Fitting a three-helix minibinder to an ABM domain-containing protein

A tryptophan sits in a loop near the start of our target, an ABM domain-containing protein. It leads into a helix rich in phenylalanine, leucine and alanine, and a serine-glutamate-proline stretch lies nearby. Our binder has 93 residues in three helices.

Target sequence: MPGAWPPRLFSAFMGAAALVLSGGNGMAAPVTEPIVRIAELDIVPAELDAYKALLREEIDASVRSEPGVLSLNAVSVKDNPAQIRILEVYADQAAYEAHLKTPHFLKYKNGTAGMVRSLKLIETDPILLRSKSAGR

Starting binder: SSMLERVRLFLRLSKEMYDYFLKYHEARGISPEDAEDVKSWFDALISDLEQIAAILEANIGRPLSADERAEIARLRASAKRTFIAIRDFLLAN

All structures and outcomes here are computed, so each verdict comes from a prediction and not from an experiment. Every mutation is in the binder, and each mutant is built on and compared with the baseline, the best design so far.

1. Does E16D strengthen predicted binding? E16, in helix 1, rests against target L9. Result: No, predicted binding stays about the same. The shorter aspartate still reaches that leucine, so the extra carbon seems dispensable.

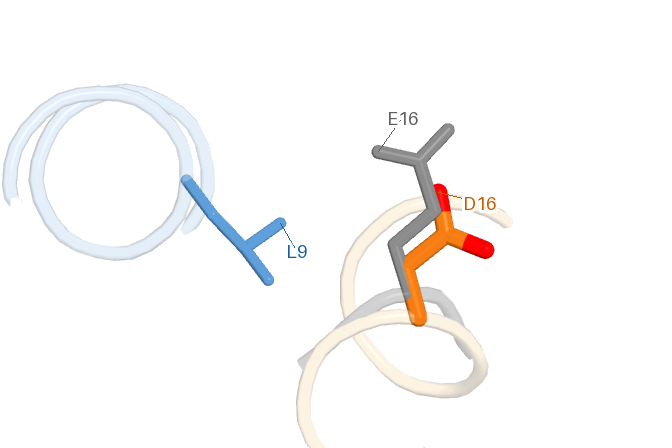
E16D beside target L9, with the old side chain gray, the new one orange and the target's residues blue. Only one of the repeated predictions is pictured each time, with dashes for its possible hydrogen bonds; the text follows the consensus of the predictions, so the two can differ.

2. Is L9R with Y20Q worth synthesizing for tighter binding? In helix 1, L9 touches target A16, and Y20 lies against target W5 and P6. Result: Probably not; predicted binding looks unchanged. R9 only grazes target A12 and A16, while Q20 keeps the proline but loses the tryptophan. Neither original side chain appears essential.

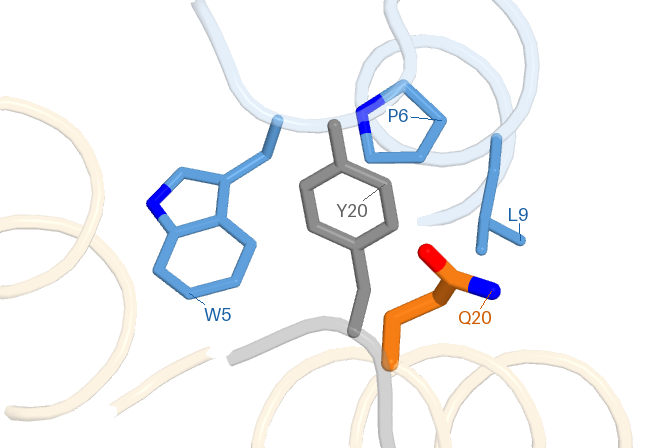
Y20Q with target W5, P6 and L9.

3. Is S40R predicted to bind worse than the baseline? S40, in helix 2, just brushes target S65. Result: No, it comes out equivalent. Arginine makes the same faint contact, apparently finding no partner for its charge.

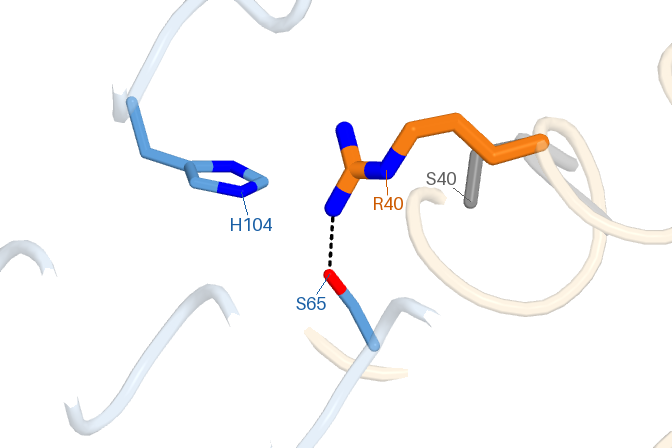
S40R with target S65 and H104.

4. Does Y20H improve modelled binding? This swaps the ring lying against target W5 and P6. Result: No, modelled binding holds steady. Histidine keeps both contacts, suggesting that tyrosine's size and hydroxyl add little.

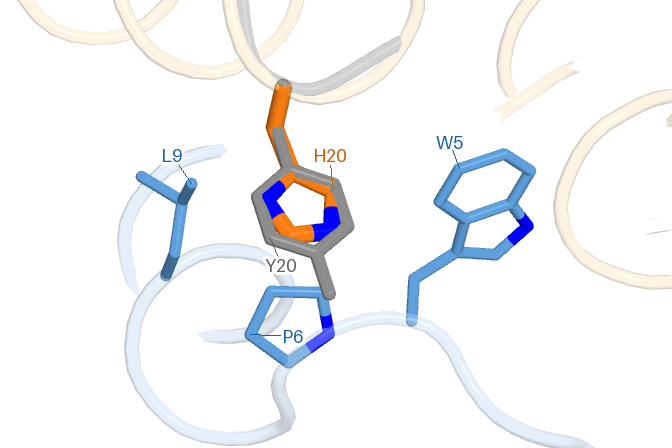
Y20H with target W5, P6 and L9, the old binder overlaid on the new pose.

5. Is the F10L, A79D, R87P mutant worth making? F10, in helix 1, spans target F13, A16, A17, V20 and L21. In helix 3, A79 grazes target L21 and R87 meets target M14. Result: No, it is predicted to bind worse. L10 no longer reaches L21, P87 loses M14, and the pose shifts. A smaller side chain, an acid beside a leucine and a helix-breaking proline could each be responsible.

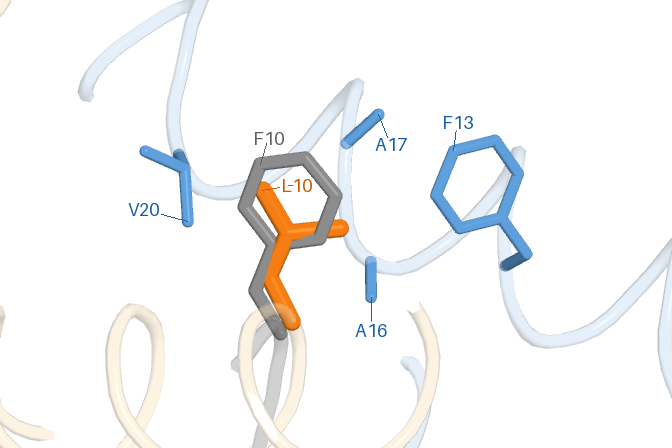
F10L with target F13, A16, A17 and V20, the old binder overlaid on the new pose.

6. Is A73I expected to bind worse? A73, in helix 3, lightly touches target A29 and P30. Result: No, expected binding is equivalent. The pose shifts, I73 skims target N25, and binder D37 loses its salt bridge to target R64. That bridge may contribute little.

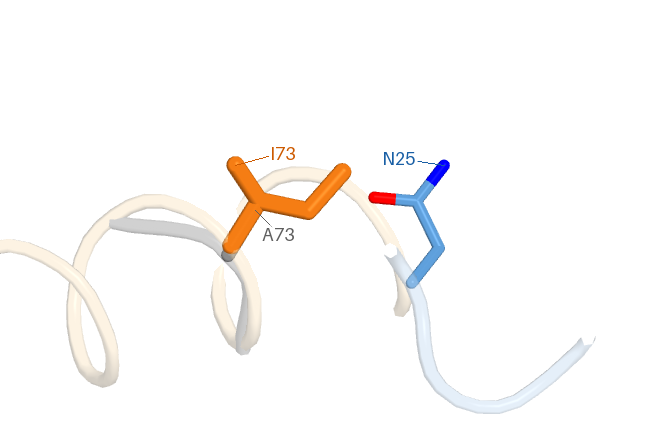
A73I with target N25, the old binder overlaid on the new pose.

7. Do Y20I, W41F and I72W together strengthen predicted binding? Y20 meets target W5 and P6. W41, in helix 2, lies against target S65 and P67 and hydrogen-bonds to the serine's backbone. I72, in helix 3, has no lasting target contact. Result: No, the prediction is about the same. In a shifted pose, I20 adds target L9, while neither F41 nor W72 engages the target. Phenylalanine lacks tryptophan's hydrogen-bonding NH, so that bond is either expendable or compensated for.

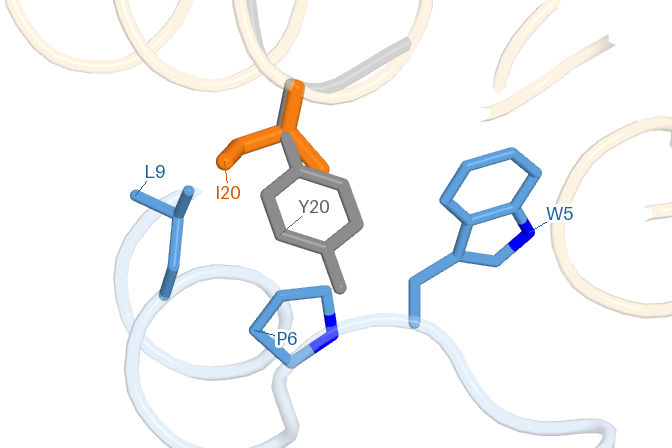
Y20I with target W5, P6 and L9, the old binder overlaid on the new pose.

8. Is R62N worth synthesizing? R62 sits in a binder loop without steady target contact. Result: Probably not; computed binding looks unchanged. Asparagine also stays off the interface, which likely explains the tie.

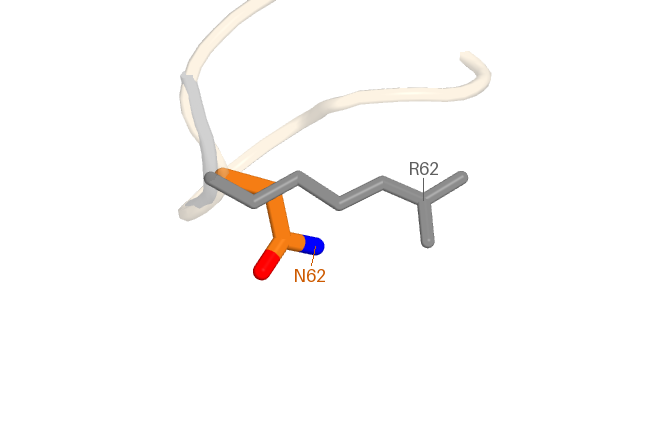
R62N, with no target residue close enough to draw.

9. Is the E33D, L64M, L90A mutant predicted to bind worse? E33 in helix 2 and L64 in a loop are off the interface. L90, in helix 3, touches target W5 and F10, with a backbone hydrogen bond to W5. Result: No, it is predicted to bind better and becomes the baseline.  D33 and M64 remain uninvolved, and A90 keeps both neighbors but loses the bond. Target W5 trades binder R28 and I30 for V38 and F42, and gains a backbone hydrogen bond with binder M17. Alanine may give the tryptophan room to settle, though no mutant tests it alone.

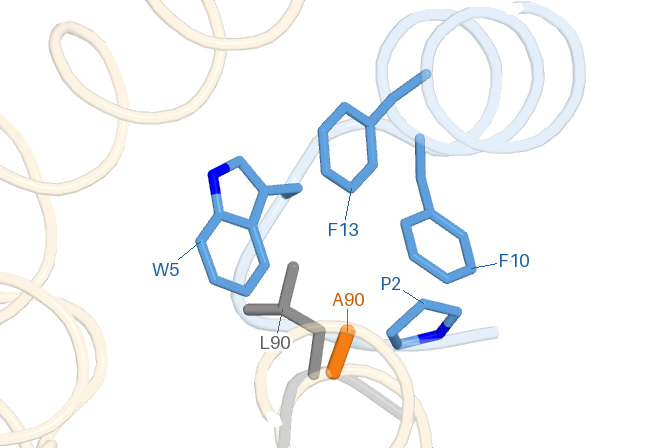
L90A with target P2, W5, F10 and F13.

10. Does A85F strengthen predicted binding? A85, in helix 3, makes no stable contact with the target. Result: Yes, predicted binding strengthens, and F85 is carried forward. The ring lies across target S65, E66 and P67, while binder R81 picks up P67 and binder R28 reaches target P2. Phenylalanine probably fills a gap that alanine cannot, and aromatic rings pair well with proline.

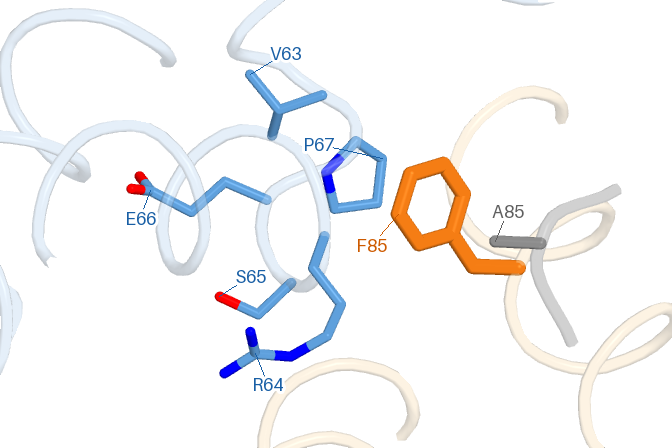
A85F with target V63, R64, S65, E66 and P67.

11. Is the E16R, F83W, L91F mutant worth making? E16 now only grazes target L9. In helix 3, F83 nestles among target F13, M14, A17 and L21, and L91 touches target F10. Result: No, it is expected to bind worse. R16 sits more firmly against the leucine, and both larger rings keep their predecessors' partners. Crowding is possible, but the contacts do not explain the decline.

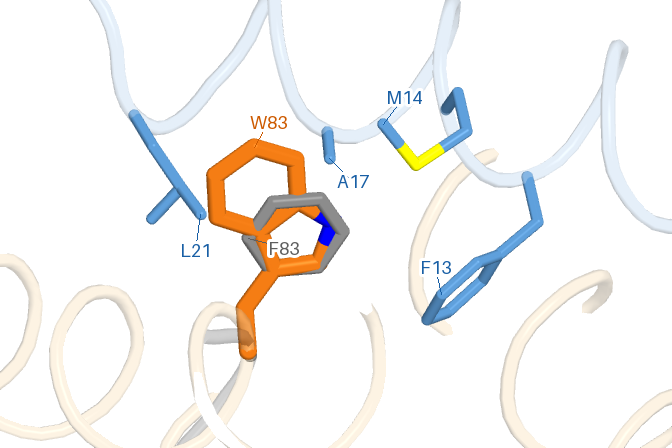
F83W with target F13, M14, A17 and L21.

12. Is M17Q with D37Y worse than the baseline in the model? M17, in helix 1, touches target W5, L9, F10 and F13, with a backbone hydrogen bond to W5. D37, in helix 2, meets target S65 and forms a salt bridge with target R64. Result: No, modelled binding is better, and both mutations join the baseline. Q17 gives up F10 and the bond to W5 but hydrogen-bonds to the backbone of target A4. Y37 lies against S65 without the salt bridge. An amide suits exposed backbone and a ring offers broad contact, so either could help.

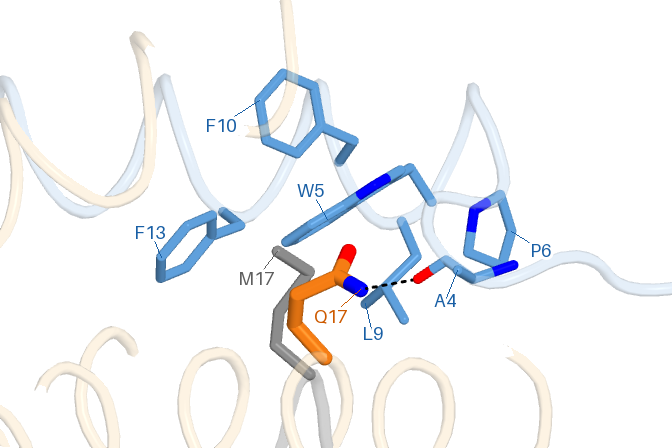
M17Q with target A4, W5, P6, L9, F10 and F13.

13. Do L45F, A79P and F85V strengthen predicted binding? L45, in helix 2, touches target F13, A79 grazes target L21, and F85 covers target S65 through P67. Result: No, predicted binding gets far weaker. The complex cannot be modelled reliably, so the new contacts are unknown. Proline may disrupt helix 3, valine removes a useful ring, and F45 may crowd its neighbors.

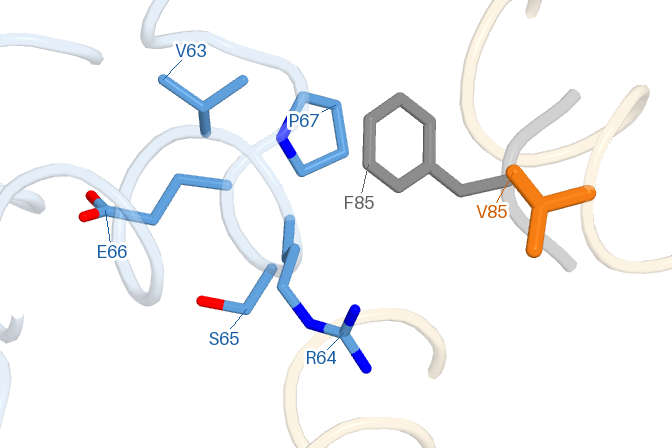
F85V with target V63 through P67, the mutant overlaid on the earlier design's pose.

14. Is Q17M with Y20H worth synthesizing? Q17 bonds to target A4 and touches target W5, L9 and F13, while Y20 now meets target P2, P6 and L9. Result: Probably not; predicted binding looks unchanged. M17 recovers its earlier contacts, and H20 rests on W5 and P6. Glutamine therefore seems optional, hinting that D37Y mattered more in mutant 12, although the histidine clouds the comparison.

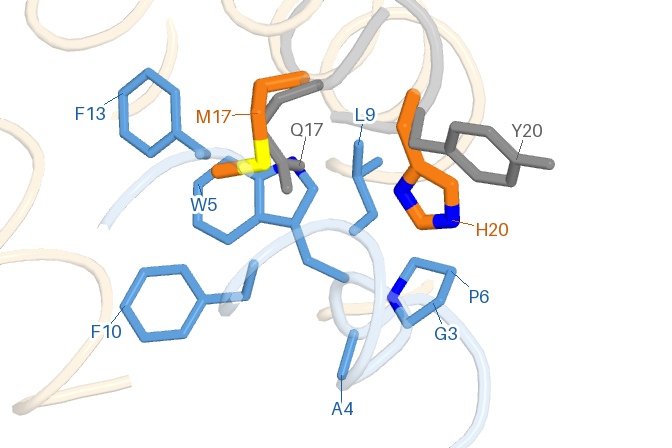
Q17M and Y20H with target G3, A4, W5, P6, L9, F10 and F13.

15. Is Y24N with F85K predicted to bind worse? Y24, in helix 1, lies along target P2, G3 and A4, and F85 covers target S65 through P67. Result: Yes, it is predicted to be far worse. N24 only skims G3 and A4, and K85 has no lasting contact. The pose shifts, and binder Y37 and W41 both lose target S65. Removing the ring at 85 plausibly loosens this whole patch, but Y24N may share the blame.

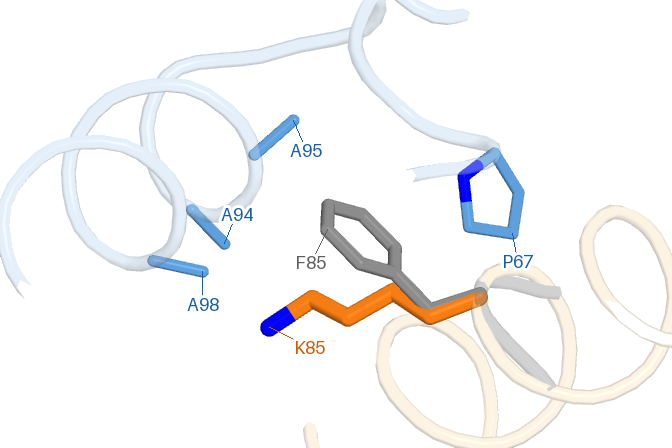
F85K with target P67, A94, A95 and A98, the old binder overlaid on the new pose.

16. Does R6Y with F21Y strengthen computed binding? In helix 1, R6 touches target L19 and F21 touches target W5. Result: No, computed binding gets weaker. Both tyrosines keep those partners, and binder Y37 gains a hydrogen bond to target R64. However, binder E16, Q17 and Y20 lose target L9, F13 and P2, respectively. A hydroxyl beside the tryptophan might nudge helix 1, though R6Y could also be the cause.

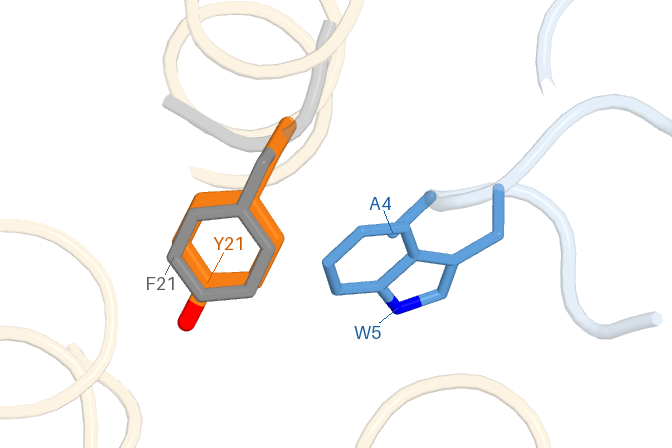
F21Y with target A4 and W5.

17. Is S14A worth making? S14, in helix 1, brushes target F13. Result: Probably not; expected binding is about the same. Alanine sits more snugly against the ring, but the contact is presumably too small to matter.

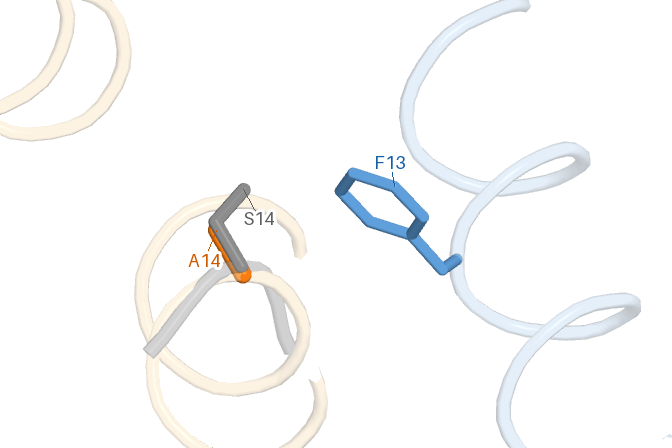
S14A with target F13.

The best design overall is mutant 12, carrying M17Q, E33D, D37Y, L64M, A85F and L90A. It is predicted to bind far better than the starting binder, with a confidently modelled interface.

Final binder: SSMLERVRLFLRLSKEQYDYFLKYHEARGISPDDAEYVKSWFDALISDLEQIAAILEANIGRPMSADERAEIARLRASAKRTFIFIRDFALAN

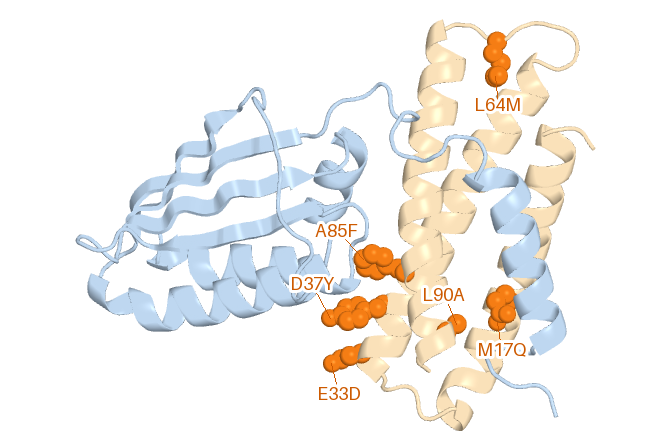
The final complex, with the target pale blue, the binder pale orange and side chains that differ from the start as orange spheres.

What does this target want? The predictions favor hydrophobic cover for its helix, with binder F10 and F83 spanning target F13, A17 and L21. Around target W5, they favor binder F21, F42, I86 and F89, with a small alanine at 90. The clearest single gain is phenylalanine at binder position 85, across target S65, E66 and P67, with binder Y37 and W41 alongside. Binder position 17 accepts glutamine or methionine, position 20 tolerates varied side chains, and the salt bridge to target R64 appears dispensable.

The predictions disfavor prolines in helix 3, removing the rings at binder positions 10, 24 or 85, and enlarging binder F21 or F83. Each of these warnings comes from combined mutations, so the individual culprits remain uncertain.